# Fitting a helical minibinder to a Rha family regulator

How do you cover a protein surface where oily side chains sit among threonines and glutamates? Burying the oily groups pays, but every polar group cut off from water needs a new partner. A 94-residue helical minibinder faces this problem on a Rha family transcriptional regulator from Chengkuizengella sp. 2205SS18-9.

The target, possibly one domain of the full protein: MNQLVYIENNRVVTDSLTVAEVFNKAHDKVLRDIKNQMGKLEEAEEQEFNIANFGVIDYKDSRGRSQEKILLTEEAFTLIAFS

The starting binder: PSSRLTELFNEFERTANEVIDKVAEQGEHKAVSFVVAARSMARTLAKNPNAEHAQKLRDFIVILADYFNFPDLAGEFERLAELATEIKEEIERQ

Structure prediction before any mutation:
């Protein structure tokens, strides 16, 4: 199952965990803010941007639990930073 | 954009590129990514000037300077923040 456009690892410049750390915010707050922006893009019929610039993935935290983070391209971060 | 505004964006980019190079030489790759992001924000702002966005660029630079705390680059981060403020003020004059 392949999408026509998707985020490439070599375009990723940061992620939601790093953003949370640098901005001194709770990670779940950062996730909500990013997802809210992605929702606005979907409502504006710009879902190709979401697919190409945000990577929603799972990772294992220090306790081995599956958690979510969002990979960001430069374009995605710029959009979030101006929101 | 005005001649003055163009000059400000050019100086921002030049200063940002100097910071990128120096941070990369120190091996601080996480910081490189964020200074590159600040440069991208300035480039976007140059295409579509907006005073509120210029303020957000300044705020972001201040956050980066505080978080990464590069003593040898404090002057450069201060210059970037000053340029973002000058860009905001120049946009407001138009």
């Amino acid at each position: 199952m392949n999408q026509l456009v998707y985020i490439e690892n070599n375009r990723v410049v940061t992620d939601s965990l790093t953003v949370a750390e640098v901005f001194n915010k709770a990670h779940d707050k950062v996730l909500r803010d990013i997802k809210n922006q992605m929702g606005k893009l979907e409502e504006a019929e710009e879902q190709e941007f979401n697919i190409a610039n945000f990577g929603v993935i799972d990772y294992k935290d220090s306790r081995g639990r599956s958690q979510e983070k969002i990979l960001l391209t430069e374009e995605a971060f710029t959009l979030i930073a101006f929101s | 954009p005005s001649s003055r505004l163009t000059e400000l964006f050019n100086e921002f980019e030049r200063t940002a590129n100097e910071v990128i190079d120096k941070v990369a030489e120190q091996g601080e790759h996480k910081a490189v990514s964020f200074v590159v992001a600040a440069r991208s924000m300035a480039r976007t702002l140059a295409k579509n000037p907006n005073a509120e966005h210029a303020q957000k660029l300044r705020d972001f630079i201040v956050i980066l300077a505080d978080y990464f705390n590069f003593p040898d680059l404090a002057g450069e981060f201060e210059r970037l923040a000053e340029l973002a403020t000058e860009i905001k003020e120049e946009i407001e004059r138009q």

Nothing here is measured: the structures are computed, and each swap's effect is inferred from the modelled interface. Every variant is made from the running best, and all swaps are in the binder, which meets the target with helices 2 and 3.

## Around the target's phenylalanines

The first variant swaps M to Y at position 41 and F to H at position 60. M41, on helix 2, touches target T78, A81 and F82, while F60, on helix 3, touches target F23 and F77. The pair is predicted to be very detrimental to binding. Y41 loses target A81, H60 trades target F77 for F82, and binder T44 and H53 come off F82. Polar rings may suit this oily patch poorly, though either swap could be responsible.

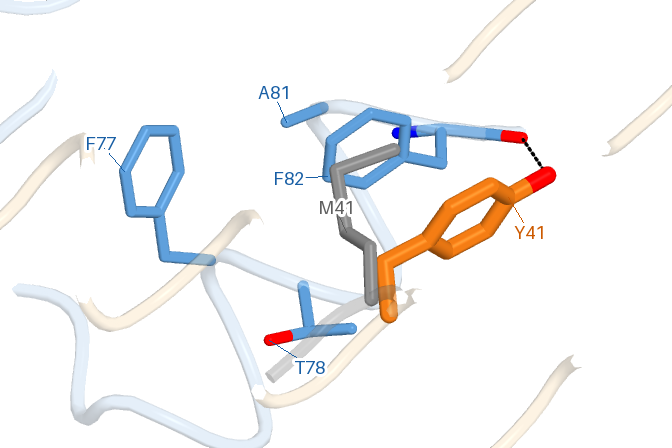
M to Y at position 41, with the old side chain gray, the new one orange, and target F77, T78, A81 and F82 blue. Here and below, any dashes link polar atoms that lie close in one sampled model; some don't hold up in repeat predictions, and the text doesn't count them.

Next come M to R at position 41 and H to R at position 53, on helix 3. Both old residues lean on target F82. The binder likely ranks far below the running best. It finds no reliable placement, plausibly because charges are costly to bury beside phenylalanines.

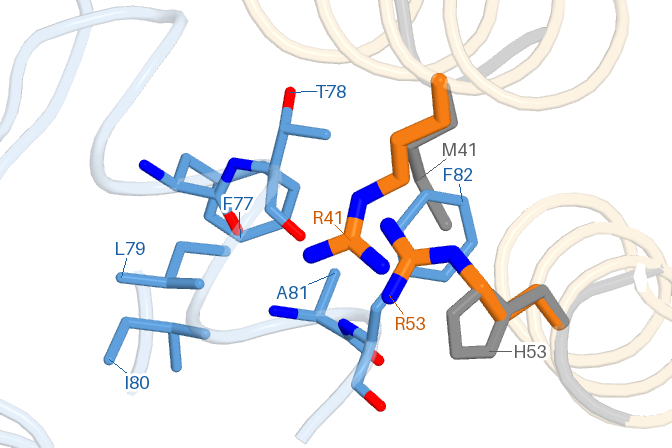
M to R at position 41 and H to R at position 53, overlaid on the earlier pose beside target F77 through F82.

## Helix 1 and the patch around target V22

T to I at position 15 changes a helix 1 residue with no lasting target contact. Predicted affinity stays about the same. I15 also stays clear of the target, which probably explains the tolerance, although the salt bridge from binder K30 to target E21 drops out.

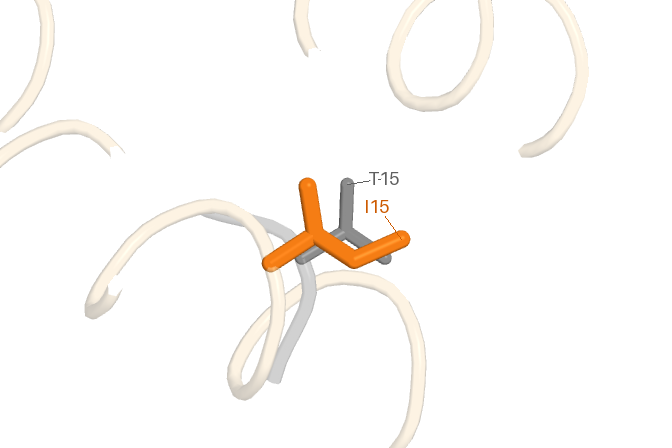
T to I at position 15, with no target residue close enough to draw.

Another variant pairs F to H at position 34 with Y to S at position 67. F34, on helix 2, covers target T14, T18 and V22. Y67, on helix 3, lies against target E21 and V22 and hydrogen-bonds to E21. Together the swaps are predicted to hurt binding. H34 keeps target T18 and hydrogen-bonds to T14 but leaves V22, which S67 only grazes. Thinner cover over that valine may be the cost, even though binder F68 now reaches it.

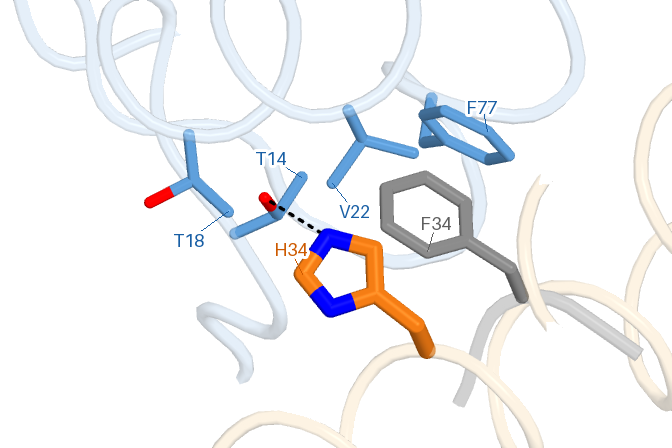
F to H at position 34, beside target T14, T18, V22 and F77.

I to W at position 63 replaces a helix 3 side chain resting on target V22 and F23. This binder likely ranks far below the running best. W63 sits on target T18, E21 and V22, the pose shifts, and binder K30 loses both T18 and E21. The indole is probably too bulky for the isoleucine's place.

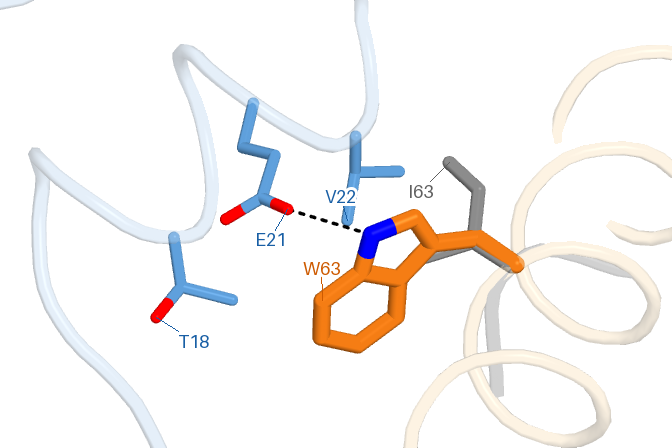
I to W at position 63 near target T18, E21 and V22, with the old binder overlaid on the new pose.

## The rim and the scaffold behind it

Two lysines change together: K to L at position 30 and K to E at position 56. K30 touches target T18 and pairs with E21, while K56 lies on target F82 and hydrogen-bonds to the backbone of F82 and S83. Predicted affinity goes down sharply. L30 and E56 keep the packing but lose the polar links, a likely reason. Leucine cannot form a salt bridge, and a charged glutamate cannot donate hydrogen bonds.

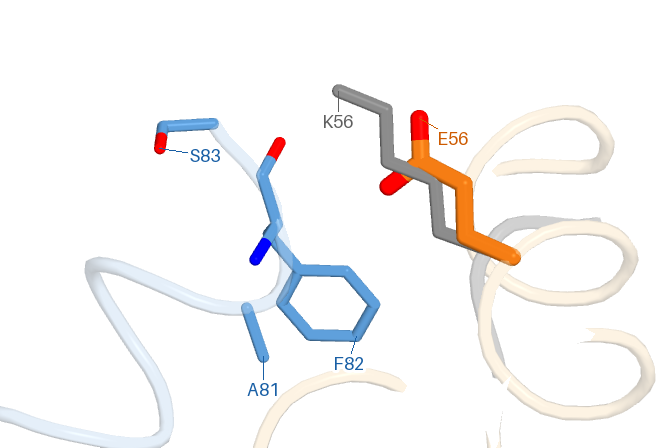
K to E at position 56, beside target A81, F82 and S83.

A to S at position 24, on helix 1, comes with V to M at position 35, on helix 2. Neither old residue steadily touches the target. The pair is predicted to benefit binding, and both swaps join the running best. The new residues make no steady contact either, so the contacts do not explain the gain.

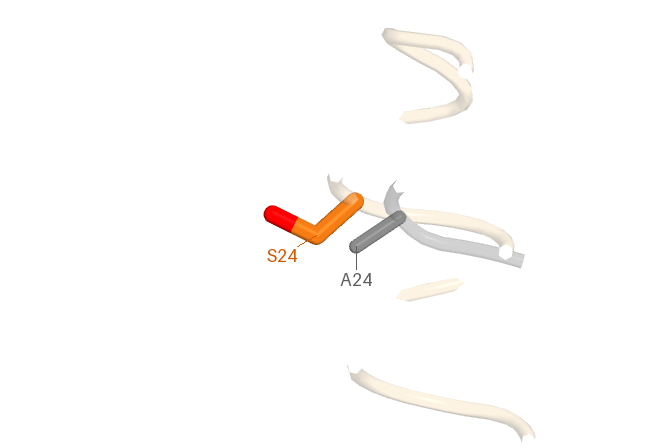
A to S at position 24, with no target residue in drawing range.

## Facing the target's strand

F to W at position 34 is combined with H to I at position 53. In the running best, F34 touches target T14, T18, V19 and V22, and H53 touches target F82. The variant likely ranks far lower as a binder. Its placement is too uncertain to read contacts from, and either extra bulk at 34 or the missing histidine could be the cause.

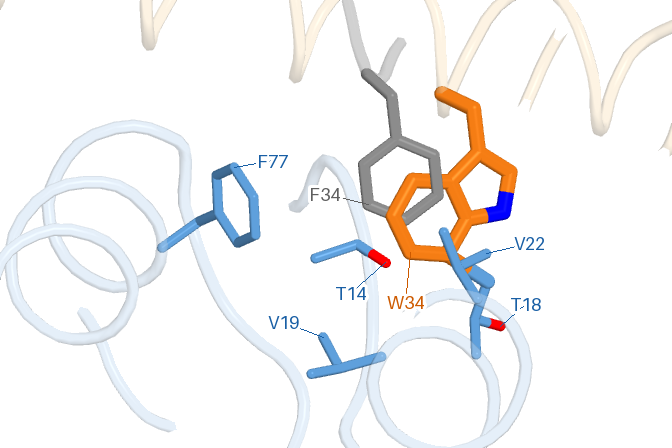
F to W at position 34, among target T14, T18, V19, V22 and F77.

F to W at position 34 returns, now with S to A at position 33, where the serine hydrogen-bonds to the backbone of target V13. Predicted affinity falls steeply. W34 keeps the phenylalanine's partners and adds target F77, but A33 makes no steady contact, and binder K30 loses target T18 and E21. The larger ring may gain contact at its neighbours' expense, though its effect is not isolated.

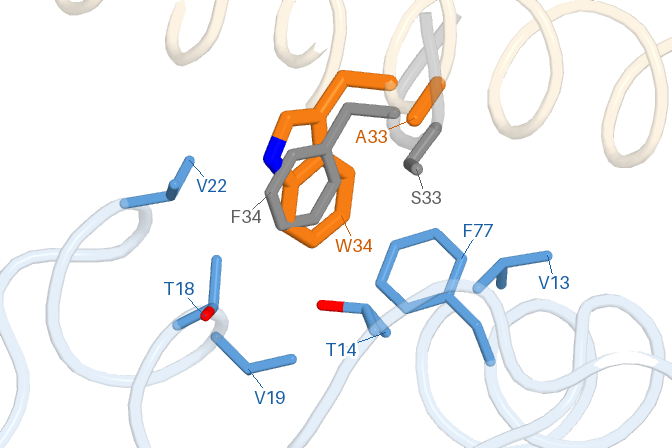
F to W at position 34 and S to A at position 33, near target V13, T18, V22 and F77.

## Where helix 1 turns into helix 2

Three swaps arrive together: E to K at position 25, Q to R at position 26 and H to D at position 29. None of the old residues holds a contact with the target. The set is predicted to be beneficial for binding, and all three are carried forward. No steady contact from the new residues accounts for this. Helix stability may contribute, since positive charge generally suits a helix's end and negative charge its beginning.

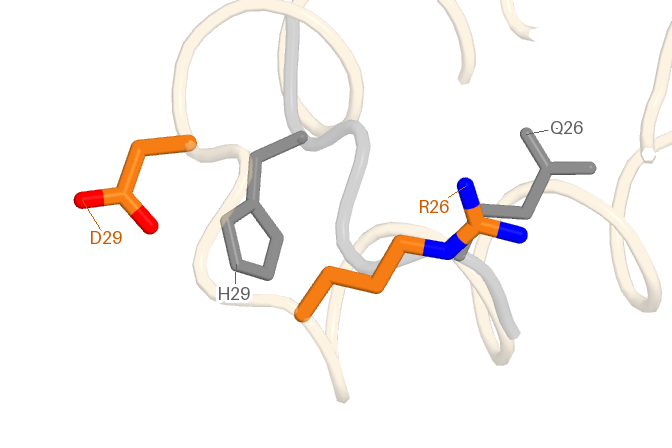
H to D at position 29 and Q to R at position 26, with no target residue near enough to show.

## Across the face of helices 2 and 3

The next variant has K to N at position 30, K to V at position 56 and I to F at position 63. The lysines hold target E21 and the backbone of F82 and S83, and I63 covers target V22 and F23. It likely ranks far below the running best. F63 keeps the same partners, but N30 only brushes target T18, V56 merely rests on target F82, and binder Y67 loses its hydrogen bond. Lost polar links are again a plausible cause, perhaps along with bulk at 63.

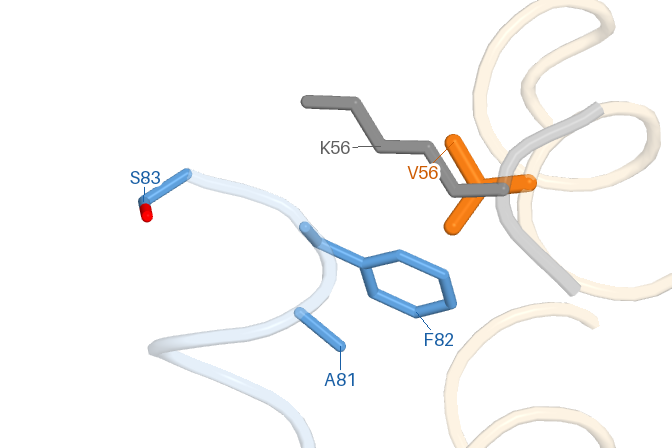
K to V at position 56, beside target A81, F82 and S83.

A to D at position 37 accompanies F to L at position 60 and Y to H at position 67. A37 and F60 share target F77, and Y67 lies over target E21 and V22. Predicted affinity drops a long way. No dependable complex emerges, perhaps because aspartate brings charge against a phenylalanine while the other swaps shrink the nonpolar cover.

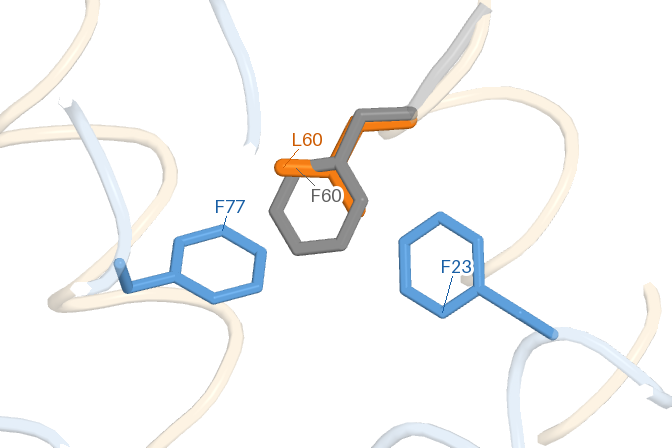
F to L at position 60, overlaid on the earlier pose beside target F23 and F77.

Along helix 2 come F to D at position 34, A to I at position 37 and S to Q at position 40. The old residues meet the target's V22 patch, F77 and E74, respectively. The combination is predicted to be highly detrimental to binding. The binder cannot be placed with confidence; a buried carboxylate and crowding at two small positions are both candidate reasons.

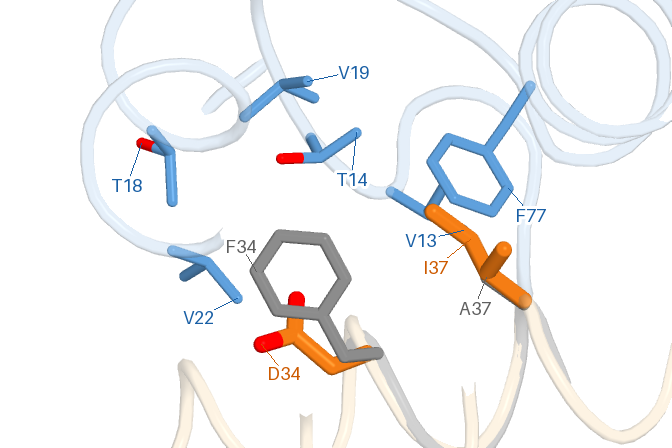
F to D at position 34 and A to I at position 37, overlaid on the earlier pose near target V13, T18, V22 and F77.

S to M at position 33 replaces a serine that touches target V13 and hydrogen-bonds to its backbone. The binder likely ranks alongside the running best, and the swap is not kept. M33 lies against V13 without the bond, suggesting that the bond is dispensable or that nonpolar contact makes up for it.

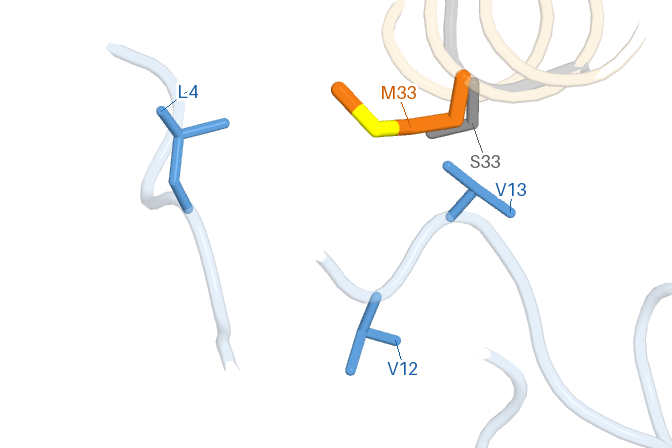
S to M at position 33, beside target L4, V12 and V13.

V to I at position 36 and S to L at position 40 enlarge two helix 2 residues that touch target E74. Predicted affinity goes down sharply. Both still reach E74, and L40 adds target T78, but binder T44 loses T78 and binder M41 loses target F77. The added bulk may prop the helix away while putting oily groups beside a charge.

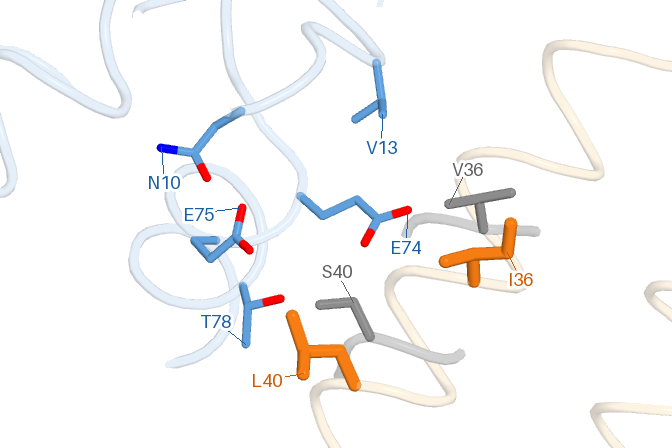
S to L at position 40 and V to I at position 36, near target V13, E74, E75 and T78.

On helix 3, H to F at position 53 is paired with Y to F at position 67. H53 hydrogen-bonds to the backbone of target F82, and Y67 to target E21. These swaps are predicted to harm binding greatly. Both new rings keep their packing partners but lose the hydrogen bonds, and binder M41 slips off target F77 and T78. The polar group on at least one of the old rings probably matters.

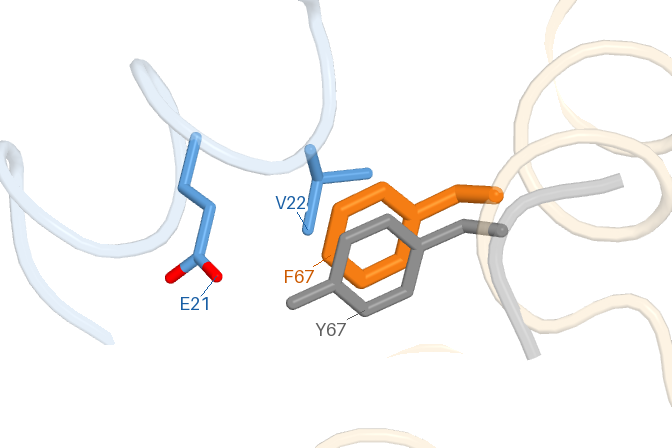
Y to F at position 67, beside target E21 and V22.

M to R at position 41 now comes with T to N at position 44 and F to I at position 60. Between them, the old residues cover target F23, F77, T78, A81 and F82. The binder likely ranks far below the running best. As with the earlier arginine at 41, no trustworthy pose appears. That fits a penalty for buried charge, although neither variant tests it alone.

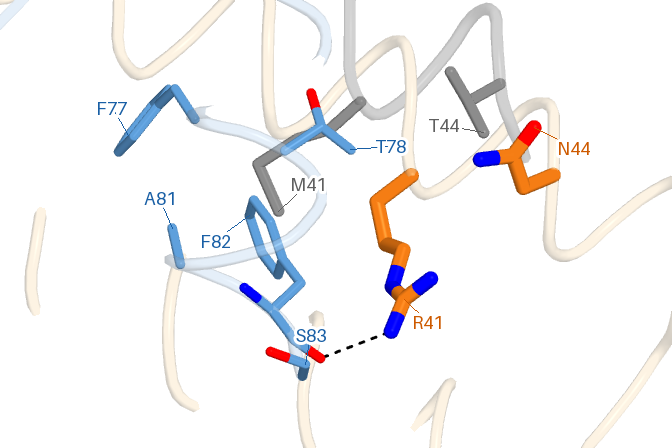
M to R at position 41 and T to N at position 44, overlaid on the earlier pose near target F77, T78, A81 and F82.

## Helix 2 near target T18 and V13

F to L at position 34 replaces the ring lying on target T14, T18, V19 and V22. Predicted affinity goes up, and the variant becomes the running best. L34 steadily touches only target T18, so broader contact here is not the explanation. A smaller, still oily side chain may let helix 2 seat better. That would fit the poorer predictions for variants with bulky W or polar H and D here, though those carry other swaps too.

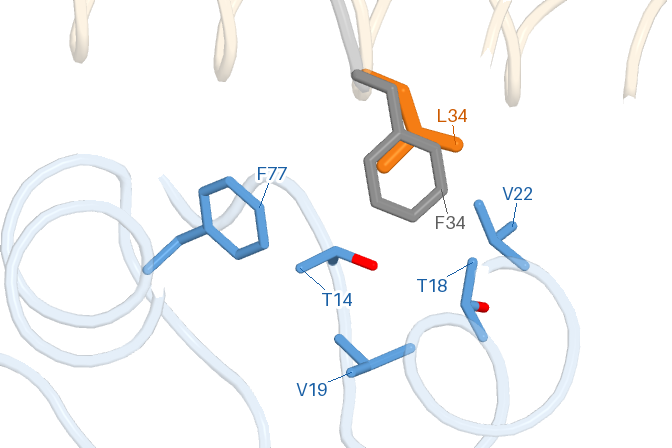
F to L at position 34, among target T14, T18, V19, V22 and F77.

V to R at position 36 joins A to E at position 37 and I to T at position 63. V36 touches target R11, V13 and E74, A37 touches target V13 and F77, and I63 touches target V22 and F23. The set is predicted to be strongly detrimental to binding. T63 keeps its partners, but R36 lands near target R11, and E37 presses on target V13, E74 and F77. Repulsion between like charges is a likely contributor.

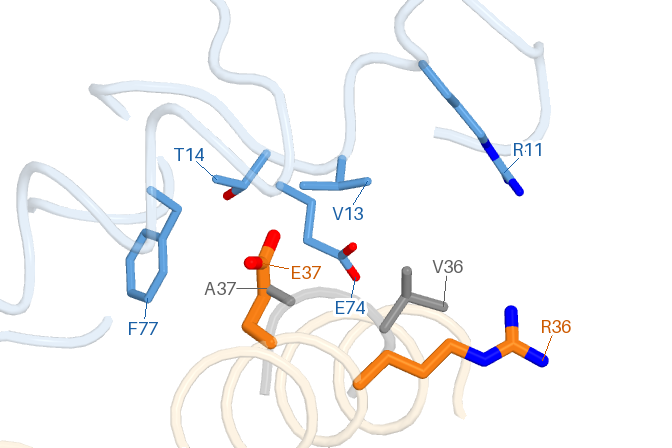
A to E at position 37 and V to R at position 36, near target R11, V13, E74 and F77.

## The whole interface

The best design overall is the L34 variant, which also carries S24, K25, R26, D29 and M35. It is predicted to bind far better than the start, with a confidently modelled interface in which binder D29 hydrogen-bonds to the backbone of target M1.

Its sequence: PSSRLTELFNEFERTANEVIDKVSKRGEDKAVSLMVAARSMARTLAKNPNAEHAQKLRDFIVILADYFNFPDLAGEFERLAELATEIKEEIERQ

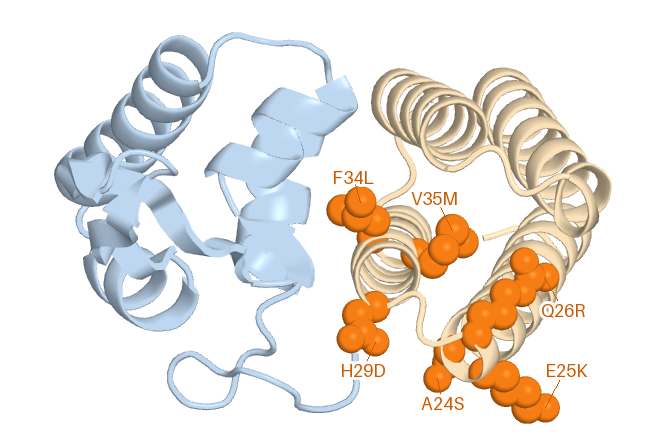
The final complex, with the target pale blue, the binder pale orange, and side chains that differ from the start as orange spheres.

The predictions favor a nonpolar centre of carefully limited size. Binder M41 and F60 cover the target's phenylalanines, with A37 and T44 beside them, and I63 covers target V22 and F23. At position 34, leucine is preferred to phenylalanine.

Around that centre, they favor side chains that both pack and make polar links: binder K30 and Y67 to target E21, binder H53 and K56 to the target backbone at F82 and S83, and a small S40, next to V36, against target E74. Most of this evidence comes from combined swaps, so individual contributions remain uncertain. Position 33 accepts serine or methionine, and scaffold positions without direct contact are worth varying.

They disfavor tryptophan at 63 and, less certainly, at 34, along with extra bulk at 36 and 40, charge at 34, 37 or 41, like charges facing target R11 or E74, and swaps that keep the rim's packing while removing its bonds to target E21, F82 and S83.